Antibody Fv variants against PduU

The target is the bacterial microcompartment shell protein PduU from Salmonella typhi.

Target sequence: MERQPTTDRMIQEYVPGKQVTLAHLIANPGKDLFKKLGLQDAVSAIGILTITPSEASIIACDIATKSGAVEIGFLDRFTGAVVLTGDVSAVEYALKQVTRTLGEMMQFTTCSITRT

Starting heavy and light chains, each numbered sequentially: VH: QVQLVQSGAEVKKPGASVKVSCKASGYNFIYYSINWVRQATGQGLEWMGWITIFSGDTGYAQKFQGRVTMTRNTSISTAYMELSSLRSEDTAVYYCARLAFQGRDFYLDYWGQGTTVTVSS VL: QSVLTQPPSVSAAPGQKVTISCSGSSSNIGRHGVSWYQQLPGTAPKLLIYDNSTRPSGIPDRFSGSKSGTSATLGITGLQTGDEADYYCGTQNGPGRANWVFGGGTKLTVL

Folding the sequences together gives this model.
């Protein structure tokens, strides 16, 4: 029995299930940004992820730290926010591996990595 | 509510193996790691190893390398620890504990009730 | 041999304050956050403190934690007889998510 496509598809299509909603690289960030985020100086890049369901951010951190020389600047598993630190290439690679692994192995809807 | 419920007490002879189960409920099992920790009578806590439930990756304390195997079955939310070639000094209470991460730190936020394993001839 | 050193026992009267120390090294406490665990007689350990000083929901504020350099401290004020337990510090040792290490435990007696 086919359900009303607009209402049911909108609920199923737009209700967050498994999703990477942001994947962003900040190259060569200013020192003020590090202070505002509570991070140590001396890194050349910041990676930012937001993930739903929020506890899946723990998996993202596991994938990221196994992918290269990145550190977790901050994880909030209750909001799904992740901040990674490292050099530019390491952070970029980690973001790629997180989005790829969540998308391919766990069927997350992912997004393009954006950059500033 | 997060719960970790372990299998019942075991009595084994030296040279045998034991497999302890840890059934998780109240959270999404695949998002966390499980650690195994044991405690001999009157002694402190001794870390044995971890398993990342999502990937199945493991890391064992060197003391147990070659004798311990940690596995999981995600369809029934259960982790397992198997210890082989048992000796009397393996007599202990064996705990599973959930490894959580918040901020920049890991910690063991929920523990199973423990499984007593007695190794005697 | 415990990688983290704790006093084997401490004691104080009800209503008093105690502190329990945990000494480590640059590869553990100096690098990673410290968590504290309470083990009441005959029970499993229970998380009291994580990230050096953060209390999980349900832990009363008379339990406190701090870290300085390679040492950590658990403080307990307003001691109750129900606080009589073994207390363990724990942290990771080495880079990343290597080995987990615990202190040898401290038996708190409330007299």
């Amino acid at each position: 029995m086919e359900r009303q496509p607009t209402t049911d598809r909108m609920i199923q299509e737009y209700v967050p299930g498994k999703q990477v909603t942001l994947a962003h690289l900040i190259a060569n960030p200013g020192k003020d940004l590090f202070k505002k985020l509570g991070l140590q100086d001396a890194v050349s890049a910041i990676g930012i992820l937001t993930i739903t369901p929020s506890e899946a951010s723990i998996i993202a951190c596991d994938i990221a730290t196994k992918s290269g020389a990145v550190e977790i600047g901050f994880l909030d598993r209750f909001t799904g926010a992740v901040v990674l630190t490292g050099d530019v290439s390491a952070v970029e690679y980690a973001l790629k591996q997180v989005t790829r692994t969540l998308g391919e192995m766990m069927q997350f809807t992912t997004c393009s990595i954006t950059r500033t | 509510q997060v719960q970790l419920v372990q299998s019942g007490a075991e009595v084994k002879k030296p040279g045998a193996s034991v497999k302890v189960s840890c059934k998780a409920s109240g959270y999404n099992f695949i998002y966390y790691s499980i650690n195994w920790v044991r405690q001999a009578t009157g002694q402190g806590l001794e870390w044995m190893g971890w398993i990342t439930i999502f990937s199945g990756d493991t890391g064992y304390a060197q003391k147990f390398q070659g004798r311990v195997t940690m596995t999981r079955n995600t369809s029934i939310s259960t982790a397992y620890m198997e210890l082989s070639s048992l000796r009397s000094e393996d007599t202990a209470v064996y705990y599973c504990a959930r490894l959580a991460f918040q901020g920049r730190d890991f910690y063991l936020d929920y523990w199973g009730q423990g499984t007593t394993v007695t190794v005697s001839s | 041999q415990s990688v983290l050193t704790q006093p084997p026992s401490v004691s104080a009267a009800p209503g008093q304050k105690v502190t329990i120390s945990c000494s480590g090294s640059s590869s553990n406490i100096g690098r990673h956050g410290v968590s504290w665990y309470q083990q009441l007689p005959g029970t499993a350990p229970k998380l009291l403190i994580y990230d050096n000083s953060t209390r999980p929901s349900g832990i009363p504020d008379r339990f406190s934690g701090s870290k300085s350099g390679t040492s950590a401290t658990l403080g307990i004020t307003g001691l109750q007889t129900g606080d009589e337990a073994d207390y363990y510090c724990g942290t990771q040792n080495g880079p990343g998510r290597a080995n987990w290490v615990f202190g040898g435990g401290t038996k708190l007696t409330v007299l």

All structures here are modeled, and every binding outcome is a prediction computed from them rather than a measurement.

1. What does light A98K, in CDR-L3, do to the starting design? It is predicted to weaken binding, so the start remains the parent sequence, on which the next mutant is built. Neither alanine nor lysine keeps a stable contact with the target. The heavy chain gains packing on target I63 and loses some at P53, G73 and D76, but the contacts do not reveal how the lysine causes this.

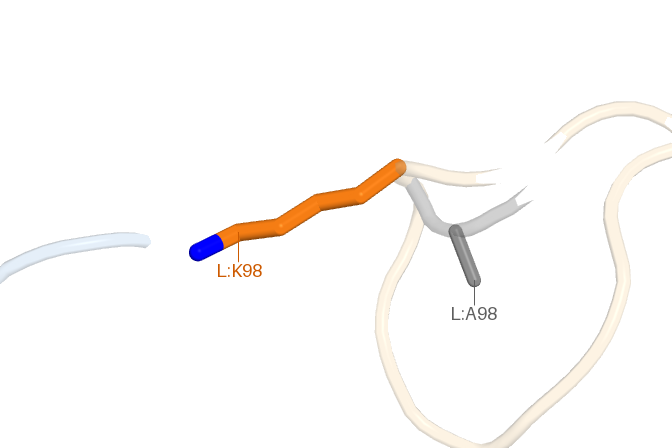
Light A98K, with the old side chain gray and the new one orange; target residues, blue in close-ups, are too distant to appear here. Each close-up shows one of several predicted models, with close polar atoms joined by dashes; the text goes by what most predictions agree on, which may be fewer bonds.

2. How does heavy F54I, in CDR-H2, fare? Predicted affinity increases slightly, and this mutant becomes the parent sequence. Phenylalanine lies against target I59, T101, M105 and M106, whereas isoleucine keeps only the methionines. Heavy S33 gains hydrogen bonds to target D62 and K66, while heavy D57 loses its salt bridge to K66. The smaller side chain may let the neighboring loops settle differently, for a small net benefit.

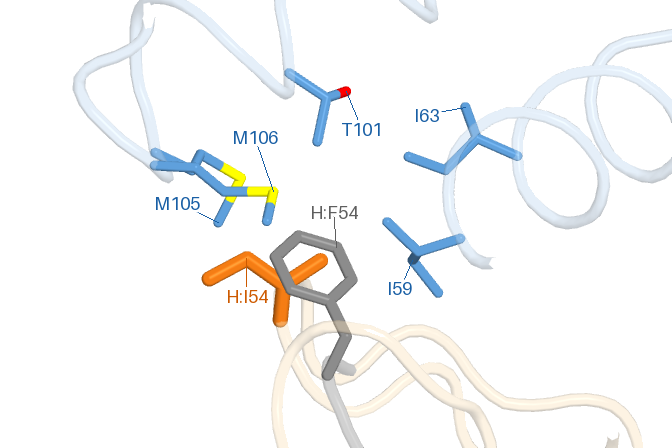
Heavy F54I with target I59, I63, T101, M105 and M106.

3. What happens when heavy F106Y adds a hydroxyl to CDR-H3? Predicted affinity decreases sharply, and the mutation is dropped. The phenylalanine rests against target C61, D62 and T65, but the mutant cannot be placed reliably on the target. The ring may occupy a snug site with no room for an extra polar group.

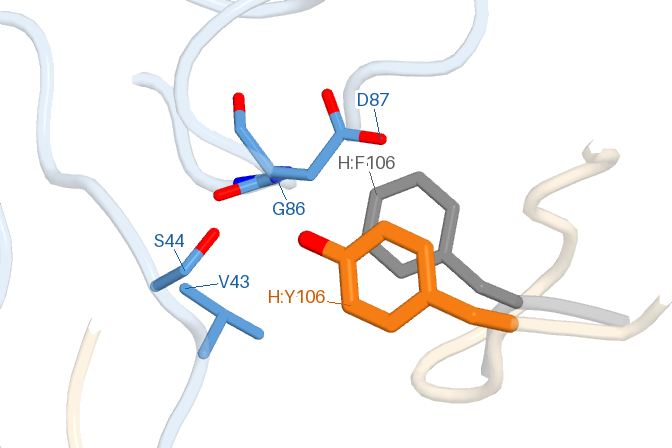
Heavy F106Y, with the parent overlaid on the mutant's pose near target V43, S44, G86 and D87.

4. What is the effect of heavy S55Y, in CDR-H2? It is predicted to weaken binding greatly, so serine stays. That small side chain sits against target M105, and with tyrosine the model finds no dependable binding arrangement. Crowding by the much larger ring is a plausible cause.

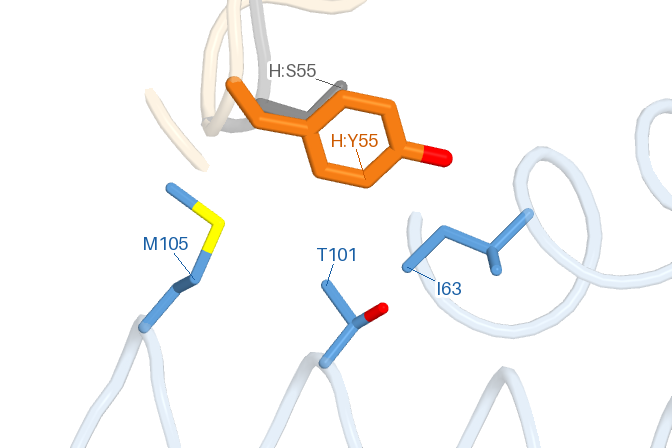
Heavy S55Y with target I63, T101 and M105.

5. How does heavy I54Y compare with the parent sequence? It is predicted to strengthen binding and is carried forward. Isoleucine touches target M105 and M106, while tyrosine lies along the helix at target I59 and D62 and hydrogen bonds to D62. The salt bridge from heavy D57 to target K66 returns, although heavy S33 loses its bond to D62. Tyrosine probably suits this mixed surface by offering a ring to the nonpolar part and a hydroxyl to the carboxylate.

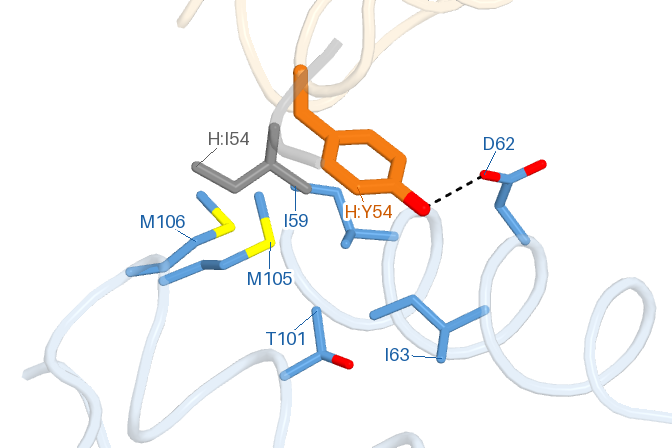
Heavy I54Y with target I59, D62, I63, T101, M105 and M106.

6. What follows from light R97A, in CDR-L3? Predicted affinity is essentially unchanged, and the parent sequence stands. Arginine forms a salt bridge with target D62, and alanine makes no lasting contact. The bridge seems to add little, perhaps because its attraction barely repays the cost of drawing both charges away from water.

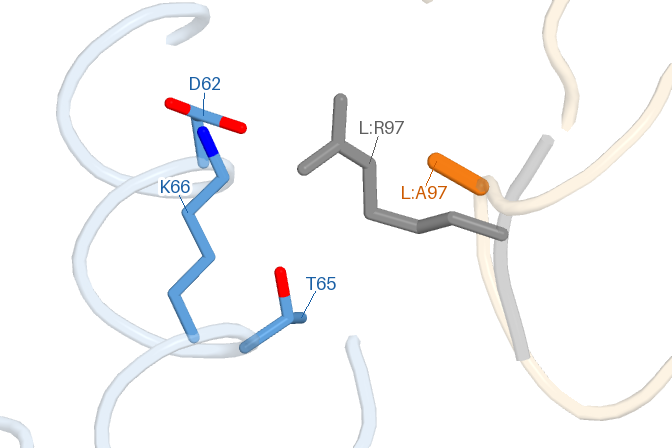
Light R97A with target D62, T65 and K66.

7. How does CDR-H3 respond to heavy F101Q? Predicted affinity holds about level, and the mutation is not kept. Phenylalanine contacts target C61, I72 and L75, of which glutamine retains only L75. Both make a backbone hydrogen bond to target R77. That bond, together with a new salt bridge from heavy R104 to target E71, may cushion the loss of packing.

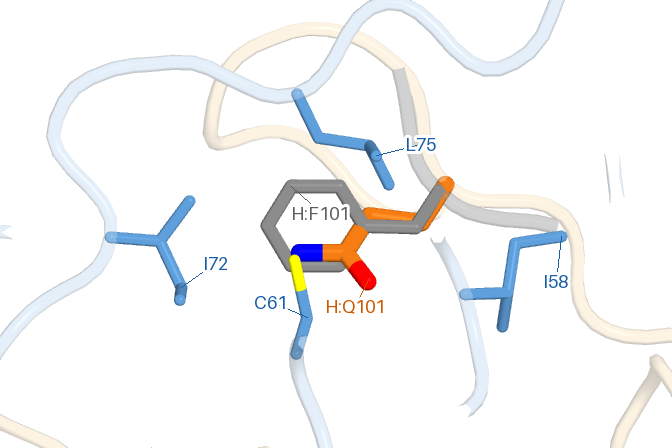
Heavy F101Q with target I58, C61, I72 and L75.

8. What does a positive charge do in heavy Y54R? The mutation is predicted to weaken binding severely, and tyrosine is retained. Its contacts with target I59 and D62 give way to a complex too uncertain to interpret. Arginine could in principle pair with D62, but it probably fits the nonpolar patch less well than phenylalanine, isoleucine or tyrosine, and target K66 may repel it.

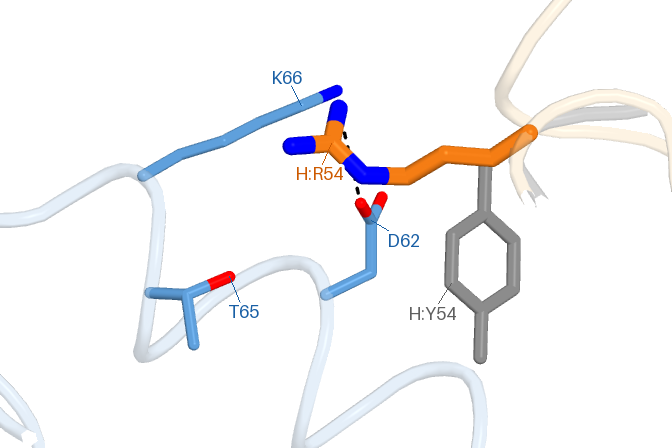
Heavy Y54R, with the parent overlaid on the mutant's pose near target D62, T65 and K66.

9. What comes of heavy A100S, in CDR-H3? There is no appreciable change in predicted affinity, so alanine stays. Alanine only grazes target R77, whereas serine hydrogen bonds to it. R77 already has several polar partners on the heavy chain, which may leave little to gain from another.

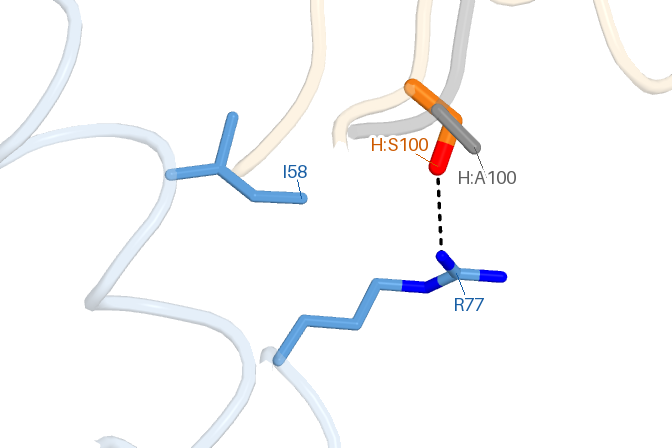
Heavy A100S with target I58 and R77.

10. How does light T54S, in CDR-L2, affect binding? Predicted affinity stays about the same, and the parent sequence is kept. Neither residue engages the target consistently, so losing a methyl group here probably matters little to the interface.

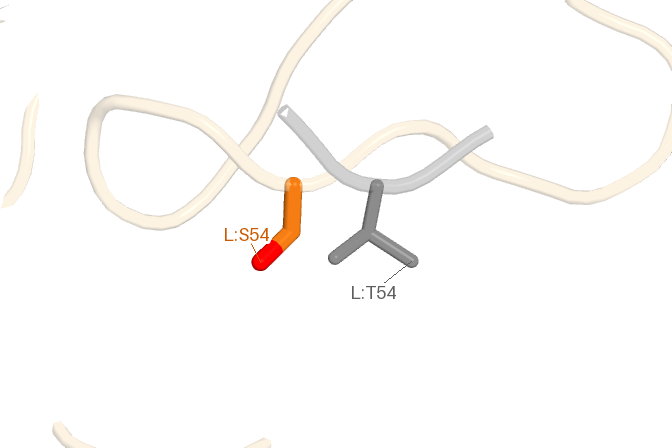
Light T54S, with no target residue near enough to draw.

11. What happens with an aromatic ring in heavy A100Y? Predicted affinity decreases steeply, and the mutant is set aside. Tyrosine presses against target R77, which alanine only brushes, but heavy Y32 loses its packing against target E55 and I58. Since alanine and serine fare alike, the likely problem is bulk that disturbs the neighboring contacts.

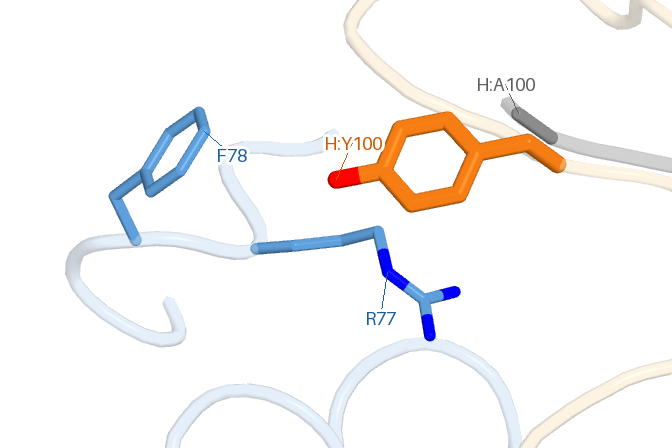
Heavy A100Y with target R77 and F78.

12. Where does heavy F101L leave the design? It is predicted to strengthen binding slightly, making this mutant the new parent sequence. Like phenylalanine, leucine meets target C61, I72 and L75 and keeps the backbone hydrogen bond to R77. The unchanged contacts do not explain the gain, though a subtly better fit is possible.

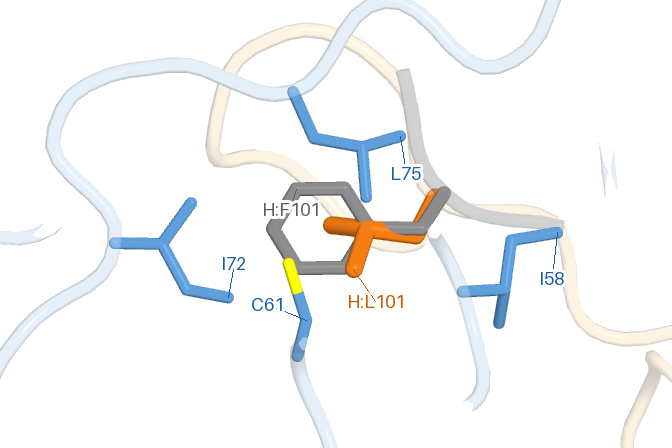
Heavy F101L with target I58, C61, I72 and L75.

13. What does a negative charge do in heavy S55D? Predicted affinity hardly moves, and serine is retained. In this parent, serine just reaches target K66. Aspartate forms a salt bridge with K66 and touches target M105, but it also approaches the negative target D62, so attraction and repulsion may cancel.

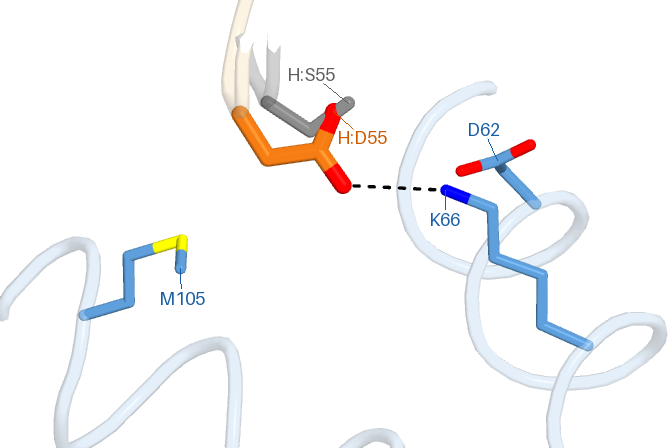
Heavy S55D with target D62, K66 and M105.

14. How does light A98K behave in the current parent sequence? This time predicted affinity is about even, and the mutation is again left out. Neither residue holds a contact with the target, while heavy R104 trades a hydrogen bond to the backbone of target G38 for packing on G73. Any effect of this lysine appears indirect and dependent on the surrounding sequence.

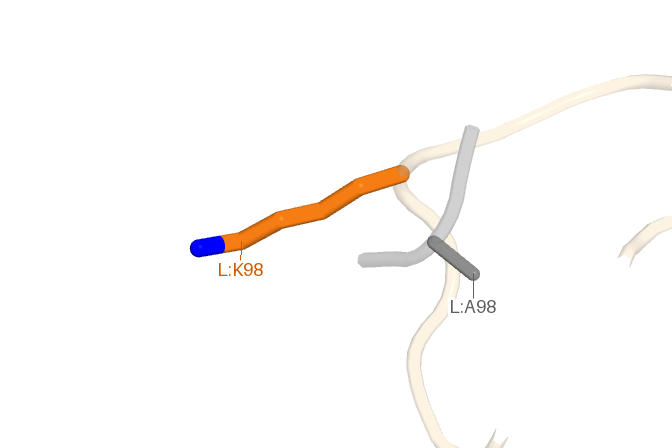
Light A98K, with no target residue within drawing range.

15. What happens when heavy Y107F removes a hydroxyl from CDR-H3? Predicted affinity decreases slightly, so tyrosine stays. It hydrogen bonds to target R77, which phenylalanine only skims, and the backbone bond from heavy L101 to R77 also disappears. The hydroxyl probably helps hold that arginine among its partners.

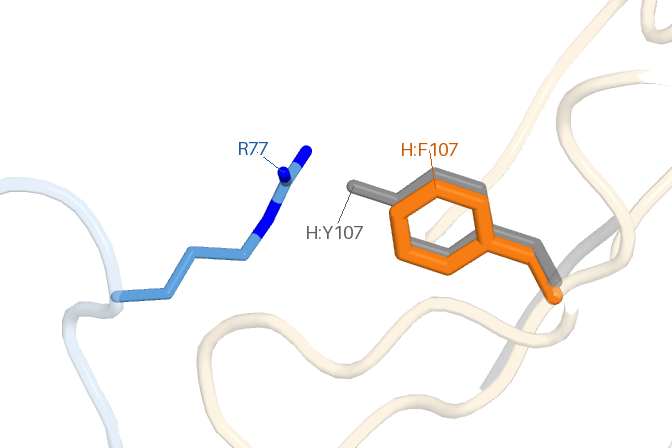
Heavy Y107F with target R77.

16. What is the result of heavy Y31K, in CDR-H1? It is predicted to weaken binding by a wide margin and is discarded. Tyrosine covers target P53, E55, A56 and I59, where a loop runs into a helix, while the lysine mutant has no trustworthy placement. A flexible, charged side chain probably cannot replace that broad ring contact, even with the acidic E55 nearby.

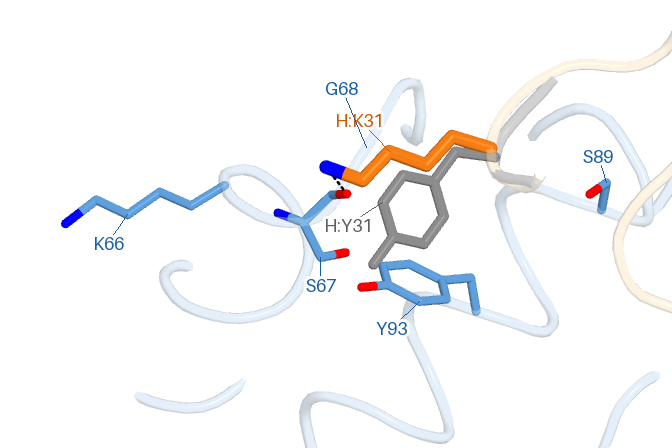
Heavy Y31K, with the parent overlaid on the mutant's pose near target K66, S67, G68, S89 and Y93.

17. How does heavy T52N, in CDR-H2, turn out? Predicted affinity decreases, and the parent sequence keeps threonine. Threonine makes only marginal contact with target D62. Asparagine hydrogen bonds to it, but heavy Y54 loses both its hydrogen bond and its packing there, suggesting that the new bond displaces a more useful interaction.

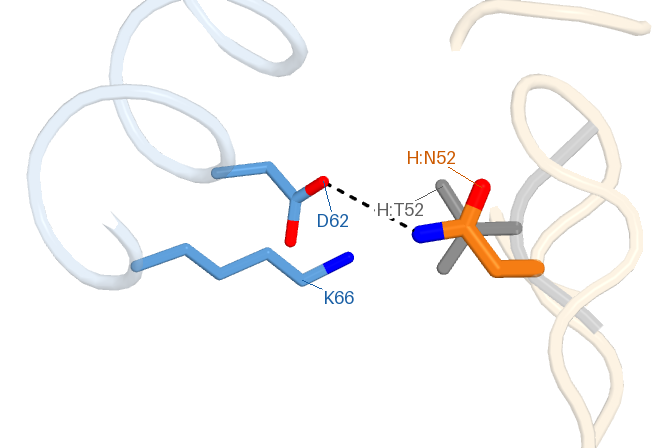
Heavy T52N with target D62 and K66.

18. What does heavy I30L do in CDR-H1? It leaves predicted affinity much as it was and is not adopted. Isoleucine rests on target M106, while leucine lightly touches both I59 and M106. This position seems to accept either shape of aliphatic side chain.

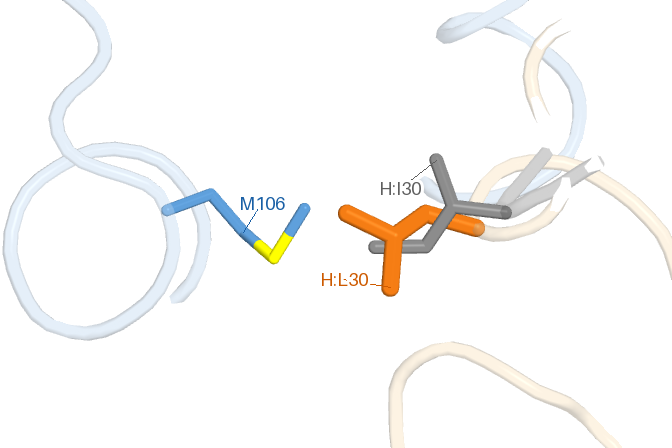
Heavy I30L with target M106.

The best design overall is mutant 12, which differs from the start by heavy F54Y (by way of isoleucine) and heavy F101L. Its predicted affinity is far higher than that of the start, and its interface is modeled with confidence.

Final sequence: VH: QVQLVQSGAEVKKPGASVKVSCKASGYNFIYYSINWVRQATGQGLEWMGWITIYSGDTGYAQKFQGRVTMTRNTSISTAYMELSSLRSEDTAVYYCARLALQGRDFYLDYWGQGTTVTVSS VL: QSVLTQPPSVSAAPGQKVTISCSGSSSNIGRHGVSWYQQLPGTAPKLLIYDNSTRPSGIPDRFSGSKSGTSATLGITGLQTGDEADYYCGTQNGPGRANWVFGGGTKLTVL

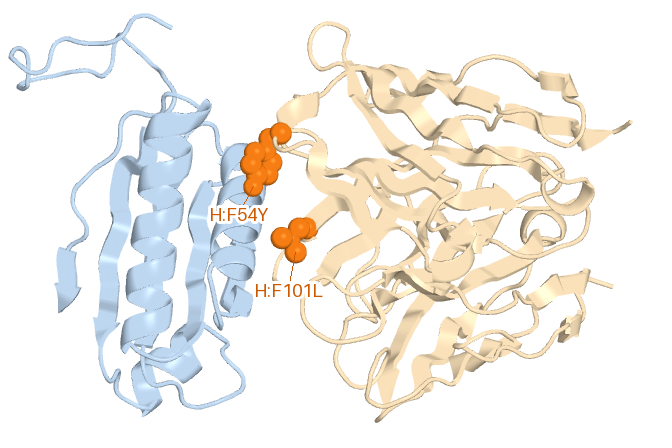
The whole final complex, with the target pale blue, the binder pale orange and the side chains that differ from the start as orange spheres.

What does PduU want from a binder? The predictions favor an interface carried by the heavy chain, spanning the target helix from E55 to K66 and the strand and loop from I72 to F78. Along the helix, they favor tyrosine at heavy 31 for broad packing and at heavy 54 for packing plus a hydrogen bond to target D62, with phenylalanine kept at heavy 106. Heavy 101, facing target C61, I72 and L75, is more tolerant, with leucine slightly ahead.

Target R77 is the polar center of the modeled site, held by heavy Y32, Y107 and D109 and the backbone of heavy L101. Beside it, heavy Q102 and G103 hydrogen bond to target D76 and L75. The hydroxyl of heavy Y107 appears modestly useful, while the roles of heavy Y32, Q102, G103 and D109 are inferred from contacts alone.

The predictions disfavor a bulky ring at heavy 55 or 100, a hydroxyl on the ring at heavy 106, a positive charge at heavy 31 or 54, and a side chain at heavy 52 that competes for target D62. An added hydrogen bond or salt bridge is not enough by itself to raise predicted affinity, and none of the light chain mutations tried raises it.